# Interface mutations in a minibinder designed against mRNA interferase

Target, mRNA interferase: MLRGEIRLTDLDPARPSEASKRRPAVIVSNDRANASAARLGRGVVTIVPVTSNVDRVFAFQVLLSANETGLKVDSKAQGEQIRSVSVERLGAVIGRVPAREMAQLDDALRIHLQL

Starting binder: GLSDYEMRRQFAAVQYVLMPPRPYDDDYGGDGDDDDDSPASRLFDYLYAAYLNPSAAARAREFLRRHGSDIDSANLRMLERLYALLLRFLRRRQ

This is the structural model for those sequences.
């Protein structure tokens, strides 16, 4: 369980404005926190949901190339949908975000969180 | 300065006002992308396209010339400020 891994993640139940359903998500919490949650089999990690709707990619979102990430289709990470989830919600590894796109996601999160 | 990061911050600030983030689930037809067809949103899209690909800048200027009067004054001032920042950014990259 590493920062930048893409895992199938159960986001239900959710309210209408929240990303929902079982979908890919990028792990964005630090690896020391990730390792602790994985070892204990409980606790939280922070994720950014992914959608295949790429009609408009906002400045606080990042386009993710399918062939570089292991996603089925070109997708986007939705920085505005960042959240904490129980590690129990994390499923199978789909792939990983490469360093260049991960740097873009870091910037998108700084923009959205005003850091 | 006018780094790529700072330009992205400026575009995001306008996007939050013009096109607030919306859910993008397949279960919710008519998401925010479908609702953002206004002249202001279209000018924003042309400006963002020009940021990503400077050869597209002429389309933003032409759209503003042809359709600027269809944009309410508050949004037009905001978008014109963004356009001025973009032009400064593009000059620095030459």
């Amino acid at each position: 369980m590493l920062r930048g891994e893409i895992r199938l993640t159960d986001l239900d139940p959710a309210r209408p404005s929240e990303a929902s359903k079982r979908r890919p998500a990028v792990i964005v919490s630090n690896d020391r926190a990730n390792a602790s949650a994985a070892r204990l089999g409980r606790g939280v990690v922070t994720i950014v949901p992914v959608t295949s709707n790429v009609d408009r990619v906002f400045a606080f979102q990042v386009l993710l190339s399918a062939n570089e990430t292991g996603l089925k289709v070109d997708s986007k990470a939705q920085g505005e949908q960042i959240r904490s989830v129980s590690v129990e919600r994390l499923g199978a590894v789909i792939g990983r975000v490469p360093a260049r796109e991960m740097a873009q996601l870091d910037d998108a999160l700084r923009i959205h969180l005003q850091l | 300065g006018l780094s790529d990061y700072e330009m992205r911050r400026q575009f995001a600030a306008v996007q939050y006002v013009l096109m607030p983030p919306r859910p993008y689930d397949d279960d919710y037809g008519g998401d925010g992308d479908d609702d953002d067809d206004s002249p202001a949103s279209r000018l924003f899209d042309y400006l963002y396209a020009a940021y990503l690909n400077p050869s597209a800048a002429a389309r933003a200027r032409e759209f503003l010339r042809r359709h600027g009067s269809d944009i309410d004054s508050a949004n037009l001032r905001m978008l014109e400020r963004l356009y001025a920042l973009l032009l400064r950014f593009l000059r620095r990259r030459q």

All structures and binding outcomes described here were predicted by computation, and none came from an experiment.

## Helix 1 and the following loop

Trial 1 introduced Gln15→Met/Pro23→Leu/Asp33→Glu into the starting binder, the first parent. Gln15, in helix 1, lay against target Phe58 and hydrogen-bonded to the backbone of target Ala59. In the loop, Pro23 grazed target Pro16 and Ser17, while Asp33 had no lasting contact. The variant ranked worse and was dropped. It could not be placed reliably on the target. Methionine cannot reproduce the glutamine's hydrogen bond, a possible cause that was not isolated.

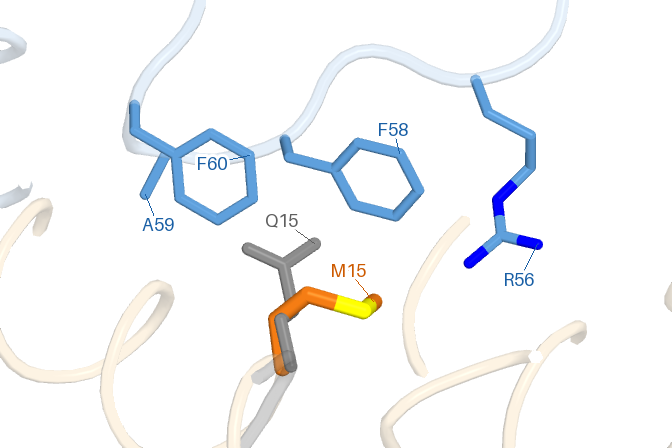
Gln15→Met near target Phe58, Ala59 and Phe60, with the old side chain in gray, the new one in orange and target residues in blue. Each close-up shows one of several predicted models, with close polar atoms joined by dashes; only those that persist from model to model count as bonds in the text.

Trial 2 made Tyr5→Phe/Tyr24→Val. Tyr5 rested on helical target residues Asp107, Arg110 and Ile111, and loop residue Tyr24 on target Gln78. The pair was expected to help and was carried forward. Phe5 kept the same partners, Val24 met target Asn53, and the binder shifted, its Asp26 gaining a hydrogen bond to the backbone of target Ser52. Removing a hydroxyl beside the nonpolar target Ile111 may have been favorable.

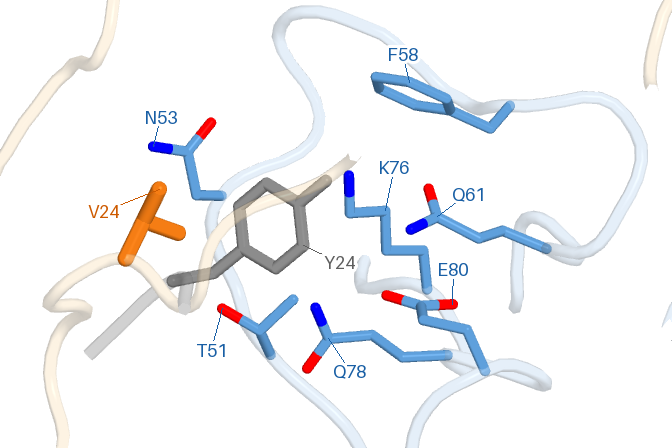
Tyr24→Val among target Asn53, Lys76 and Gln78.

In trial 3, Phe5→Lys/Pro23→Ser replaced the ring on the target helix and a proline now lying against target Ser17 and Glu18. This ranked worse, leaving the parent in place. Ser23 formed a main-chain hydrogen bond with target Ser17, but Lys5 found no stable partner. A positive charge may be unwelcome near target Arg110 and Ile111, and losing the proline may also have loosened the loop.

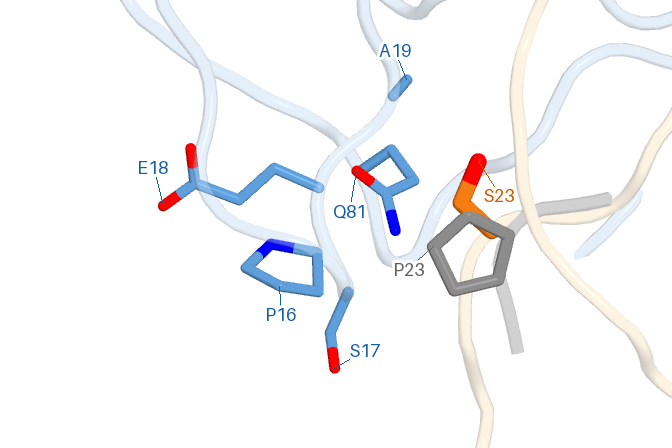
Pro23→Ser beside target Pro16, Ser17 and Glu18.

Trial 4 tested Val24→Tyr alone, at the valine touching target Asn53. The reversion ranked better and became the parent. Tyr24 now lay along target Ser17, Glu18, Ala19 and Arg23, hydrogen-bonding to target Arg23 and Gln78 and, backbone to backbone, to target Pro16. A large ring with a polar tip probably suited this polar surface better than valine did. Phe5 was now the only difference from the start, which pointed to it as the useful mutation in trial 2.

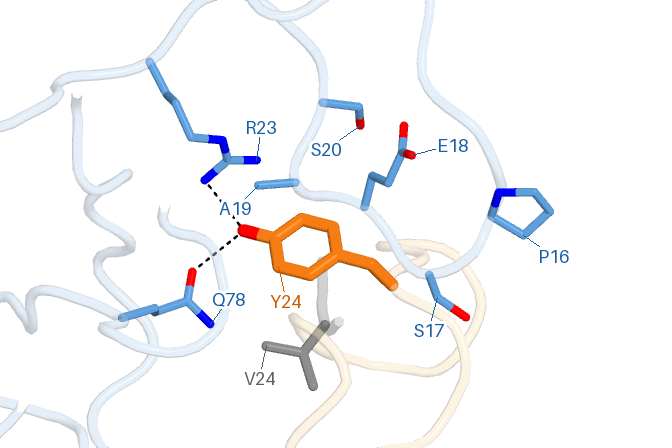
Val24→Tyr with target Pro16 to Ser20, Arg23 and Gln78, the earlier binder superposed on the variant.

## Helix 2 and the surface around target Arg56

Trial 5 combined Arg8→Met/Ser41→Leu/Phe44→Met. Arg8 hydrogen-bonded to the target backbone at Ala59 and Gln61 and contacted target Ala59, Ala108 and Ile111. In helix 2, Ser41 only brushed target Arg56, and Phe44 made no consistent contact. The combination was expected to help, and all three mutations were kept. In the repositioned binder, Leu41 lay against target Arg56 and Phe58, Met44 reached that same phenylalanine, and Met8 retained only target Ala59. Binder Asp37 also gained a salt bridge to target Arg56. Nonpolar cover for the target's Phe58 ring was a plausible source of the gain.

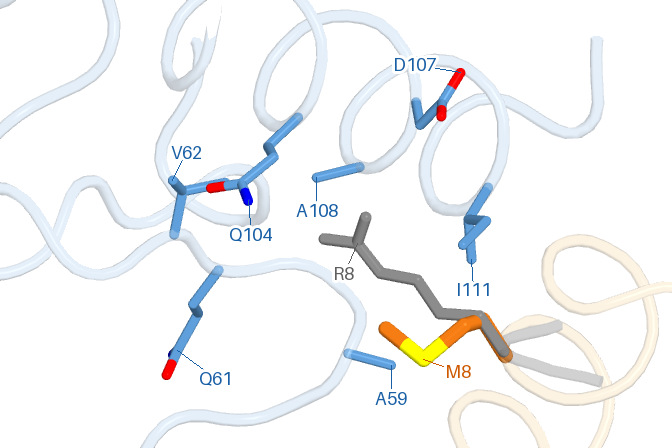
Arg8→Met near target Ala59, Gln61, Ala108 and Ile111.

Trial 6 applied Ala12→Ile/Tyr48→Phe. Ala12, in helix 1, lightly touched target Ala59, Phe60 and Ile111, while Tyr48, in helix 2, rested on target Ala59. The design ranked far worse and was discarded. No dependable binding arrangement emerged. A branched isoleucine may have been too bulky for the space, although the lost tyrosine hydroxyl could also have mattered.

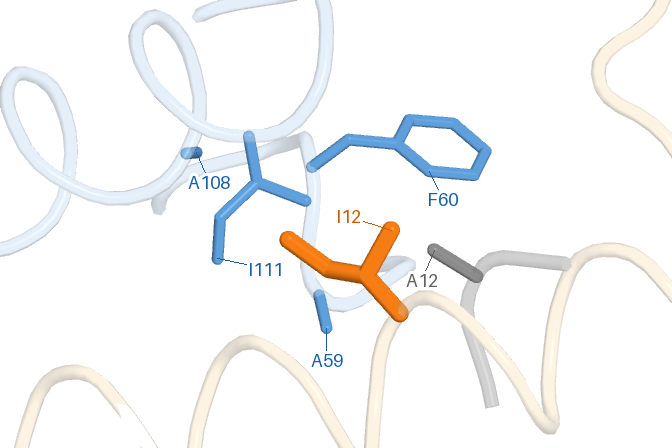
Ala12→Ile facing target Ala59, Phe60 and Ile111.

Trial 7, Phe5→Glu/Asp45→Arg, altered the ring on the target helix and a helix 2 aspartate salt-bridged to target Arg56. It was expected to hurt substantially and was not kept. Glu5 lost hold of the target helix. Arg45 hydrogen-bonded to the backbone of target Asp55 but sat close to target Arg56, which lost its contact with binder Leu41. Turning an attraction into a repulsion probably contributed.

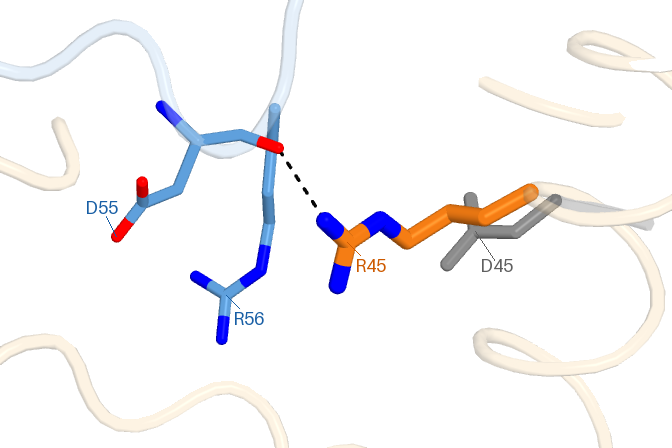
Asp45→Arg next to target Asp55 and Arg56.

## The long loop and the helix 1 face

Trial 8 isolated Pro23→Leu, at a proline that now just reached target Pro16. The ranking hardly moved, and the parent was retained. Leu23 made no persistent contact, suggesting that this side chain mattered little and had probably not caused the decline in trial 1.

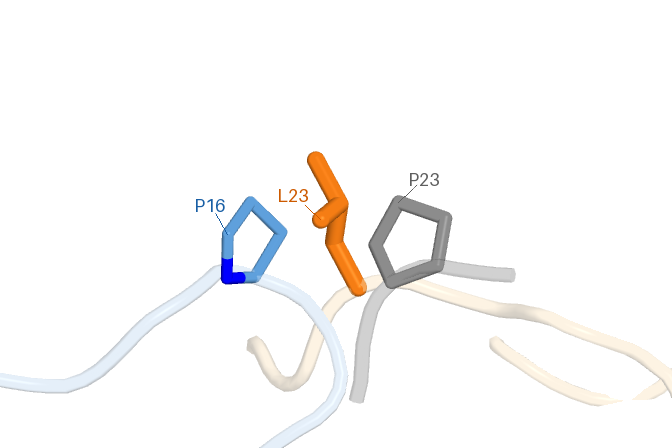
Pro23→Leu beside target Pro16.

Trial 9 changed the same proline together with a loop glycine that had no regular partner, as Pro23→Val/Gly32→Glu. This variant ranked better and became the parent. Val23 still only grazed target Pro16, whereas Glu32 formed a backbone hydrogen bond with target Asn53. Binder Tyr24 and Tyr28 gained backbone hydrogen bonds with target Ser20 and Ser52, respectively, although binder Arg22 approached the like-charged target Lys76. The loop as a whole may have become better seated, but neither mutation could be credited alone.

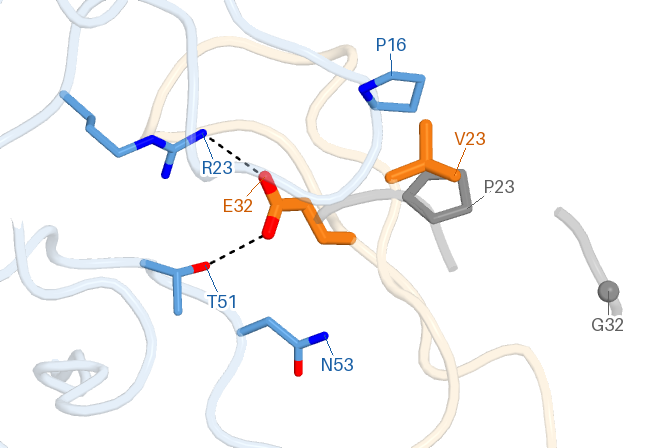
Gly32→Glu and Pro23→Val with target Pro16, Arg23, Thr51 and Asn53, the earlier binder superposed on the variant.

In trial 10, Phe5→Ala/Glu80→Phe removed the ring contacting target Asp107, Arg110 and Ile111 and changed a helix 4 residue outside the interface. The result ranked level with the parent and was not adopted. Neither new residue engaged the target. The contacts did not explain why the ring could be spared, but this tolerance suggested that its loss alone had not driven trials 3 and 7.

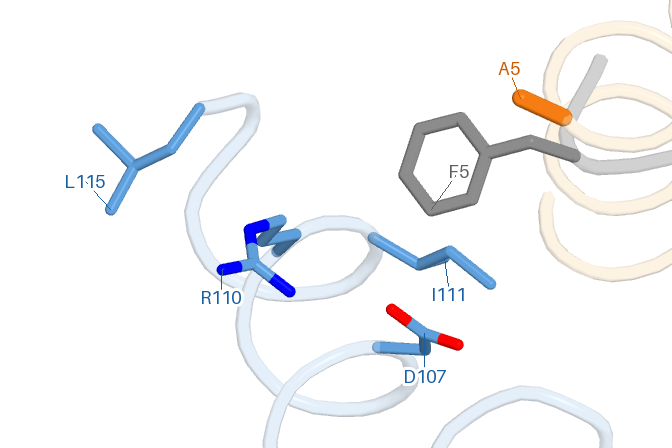
Phe5→Ala opposite target Asp107, Arg110 and Ile111.

Trial 11 made Ala12→Glu/Arg22→Glu. Ala12 sat just against target Ala59, Phe60 and Ile111, and Arg22 was near target Lys76. The pair ranked far worse and was rejected, with no trustworthy placement on the target. Reversing the charge at binder position 22 should have eased a repulsion, so the likelier cause was a larger, charged residue in the nonpolar space at position 12, consistent with trial 6.

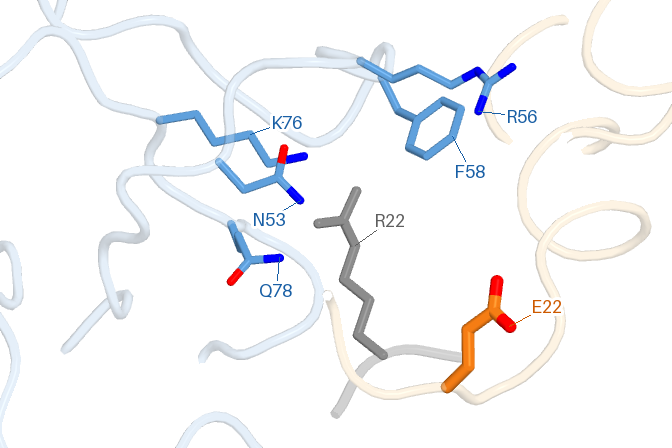
Arg22→Glu near target Arg56, Lys76 and Gln78, the variant superposed on the earlier design.

Trial 12 introduced Tyr16→Phe/Asp34→Val. Tyr16, in helix 1, lay against target Phe60 and His112 and hydrogen-bonded to the histidine, while Asp34 skimmed target Asn53. These mutations were expected to hurt and were dropped. Phe16 kept both ring contacts and added target Glu80 but lacked the hydrogen bond, and Val34 remained marginal. The salt bridge from binder Asp37 to target Arg56 also disappeared. The tyrosine hydroxyl may have helped to position the binder.

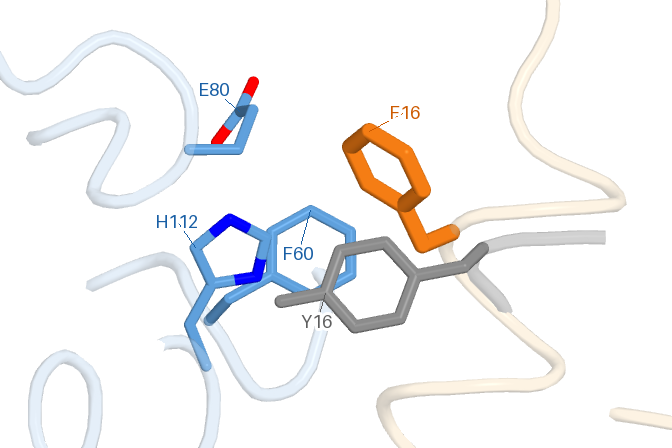
Tyr16→Phe among target Phe60, Glu80 and His112.

## Peripheral positions and the edge of helix 1

Trial 13 placed Ala74→Asp in helix 4, where the alanine did not engage the target. It was expected to make little difference, and the parent stood. Asp74 likewise had no partner, presumably leaving its charge in solvent.

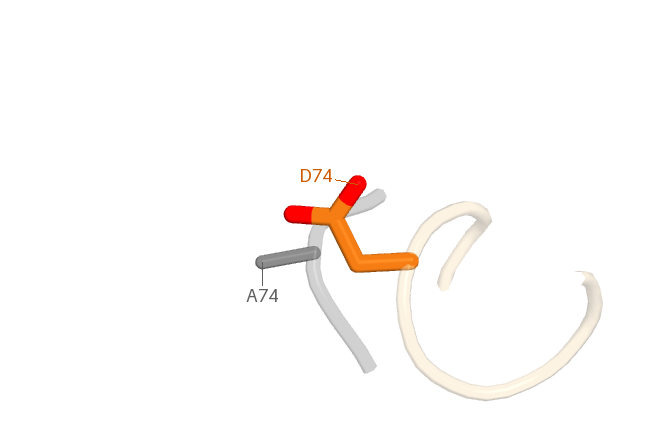
Ala74→Asp, with no target residue near enough to be drawn.

Trial 14 tested Gly30→Tyr/Glu32→Val in the loop, where Gly30 had no sustained contact and Glu32 had its backbone hydrogen bond with target Asn53. The variant ranked about the same and was set aside. Tyr30 and Val32 only brushed target Ser52 and Asn53, respectively, and binder Tyr28 lost its backbone bond with that serine. Two of the hydrogen bonds gained in trial 9 thus appeared dispensable.

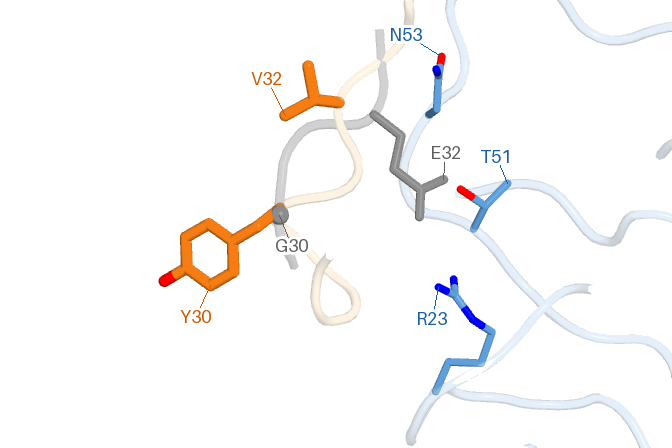
Glu32→Val and Gly30→Tyr near target Arg23, Thr51 and Asn53.

In trial 15, Met8→Arg reverted the methionine resting on target Ala59. The ranking was essentially unchanged, so methionine stayed. Arg8 hydrogen-bonded to the backbone of target Ala59, formed a salt bridge with target Asp107 and touched target Ile111. The cost of stripping water from the arginine may have offset these contacts. By inference, the gain in trial 5 owed more to the two helix 2 mutations.

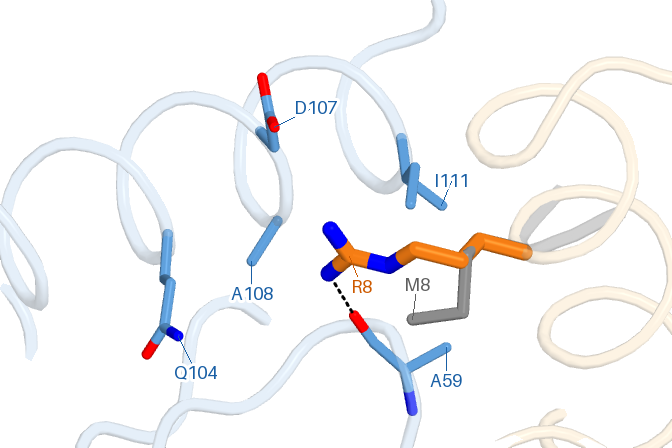
Met8→Arg with target Ala59, Asp107 and Ile111.

## Contacts with target Arg56 and the target's C-terminal region

Trial 16 combined Glu32→Gly/Ser38→Asp/Asp45→Arg. Glu32 bonded to target Asn53, Ser38 had no fixed partner, and Asp45 paired with target Arg56. The design ranked far worse and was discarded. Gly32 and Asp38 made no lasting contact, Arg45 again reached the backbone of target Asp55 while lying against target Arg56, and binder Asp37 lost its salt bridge. With both bridges gone, and with Asp45→Arg shared by trial 7, the charge reversal was the most likely cause.

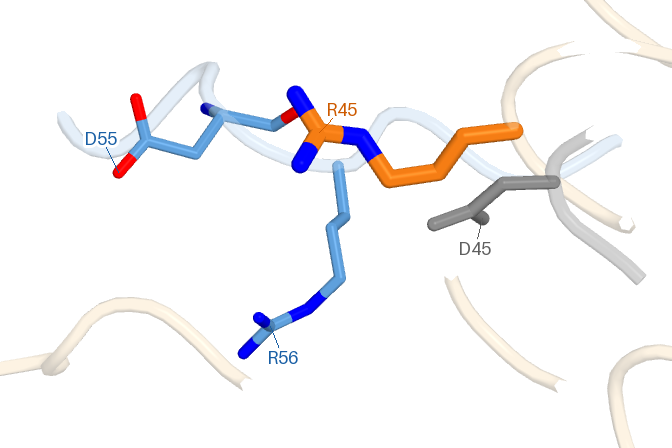
Asp45→Arg alongside target Asp55 and Arg56.

Trial 17 made Arg9→Gln in helix 1, where the arginine hydrogen-bonded to the backbone of the target's terminal Leu115. This was expected neither to help nor to hurt and was not retained. Gln9 only grazed target Ile111, and binder Phe5 lost contact with target Asp107. A hydrogen bond to a chain end, which is often mobile, may have been worth little.

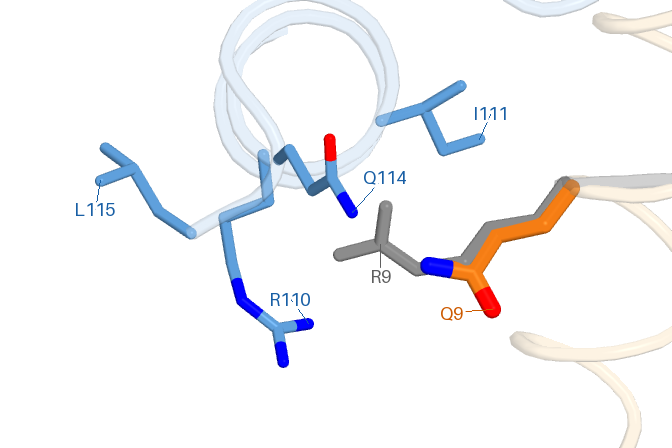
Arg9→Gln near target Ile111, Gln114 and Leu115.

Trial 18, Asp37→Gln/Leu41→Glu, changed an aspartate salt-bridged to target Arg56 and the leucine lying on target Arg56 and Phe58. It ranked worse than the parent, which was kept. Glu41 took over the salt bridge, while Gln37 scarcely reached the arginine. Because one bridge replaced another, the loss of the leucine's nonpolar contacts was a reasonable explanation.

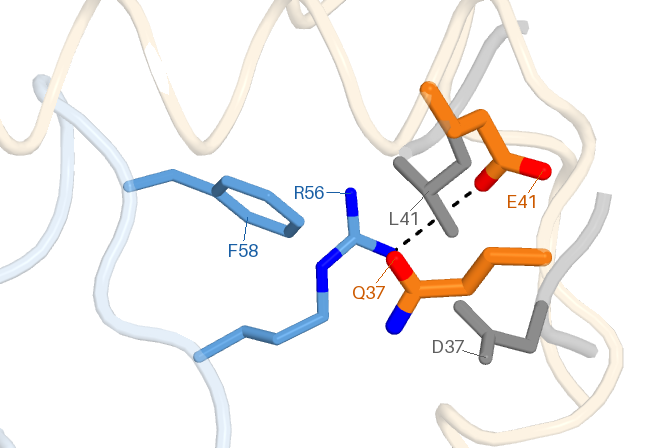
Leu41→Glu and Asp37→Gln beside target Arg56 and Phe58.

Trial 19 applied Tyr16→Leu/Gly29→Ser. Tyr16 contacted target Phe60 and hydrogen-bonded to target His112, and Gly29 lightly touched target Ser52. The pair was expected to hurt and was not adopted. Leu16 met target Phe60 and Glu80 but no longer the histidine. Ser29 reached target Val73, while binder Tyr24 lost contacts with target Glu18 and Ser20. As in trial 12, the decline accompanied loss of the bond to target His112, though rearrangement of the loop may have contributed.

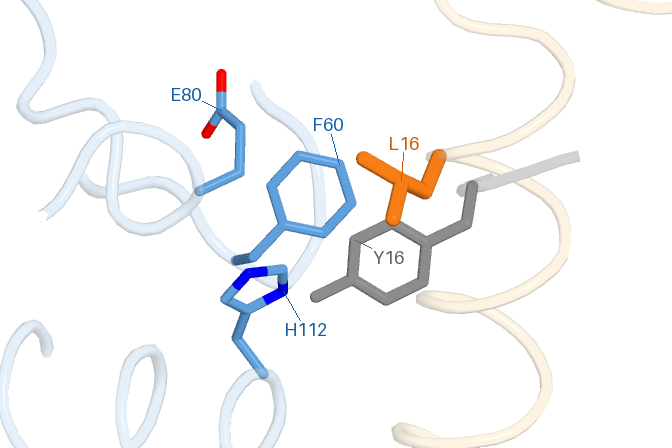
Tyr16→Leu among target Phe60, Glu80 and His112.

## The interface as a whole

The best design came from trial 9 and carried Tyr5→Phe/Arg8→Met/Pro23→Val/Gly32→Glu/Ser41→Leu/Phe44→Met. It ranked far better than the start, and its interface was predicted with confidence.

Final binder: GLSDFEMMRQFAAVQYVLMPPRVYDDDYGGDEDDDDDSPALRLMDYLYAAYLNPSAAARAREFLRRHGSDIDSANLRMLERLYALLLRFLRRRQ

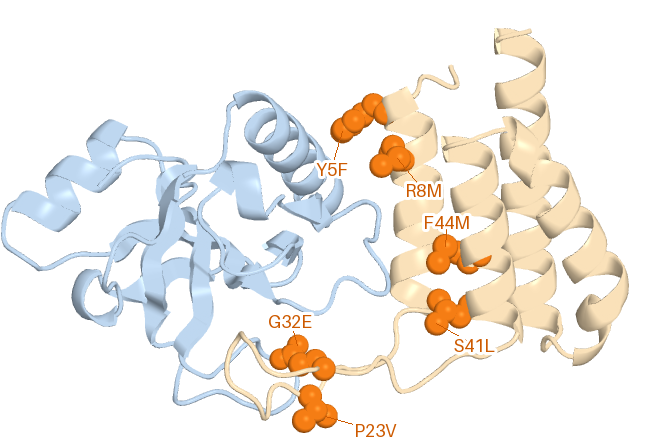
The whole final complex, with the target in pale blue, the binder in pale orange and side chains that differ from the start as orange spheres.

The predictions favored a binder that surrounded target Arg56, Phe58, Ala59 and Phe60. On the binder, this meant acidic residues at positions 37 and 45 to pair with the arginine, and nonpolar Leu41 and Met44 to cover target Phe58. In helix 1, they favored a small Ala12, Gln15 bonded to the backbone of target Ala59, and Tyr16 offering both a ring to target Phe60 and a hydroxyl to target His112. These preferences were inferred from mutations made in combination.

In the binder's loop, tyrosine outranked valine at position 24 in a direct comparison. Binder Met19 lay against target Phe58 and Phe60, and binder Tyr28 against a broad surface including target Arg23, Val50 and Ser75, although neither was mutated. At binder position 5, phenylalanine was preferred to tyrosine, yet alanine appeared tolerable. Binder positions 8, 9, 23 and 74 each accepted a single substitution with little effect.

The predictions disfavored designs with arginine at binder position 45 or a larger residue at position 12 most strongly. Designs that placed a charge at position 5 or 41, or gave up the hydrogen bonds of Gln15 or Tyr16, also ranked worse, so those changes are best avoided when seeking stronger predicted binding.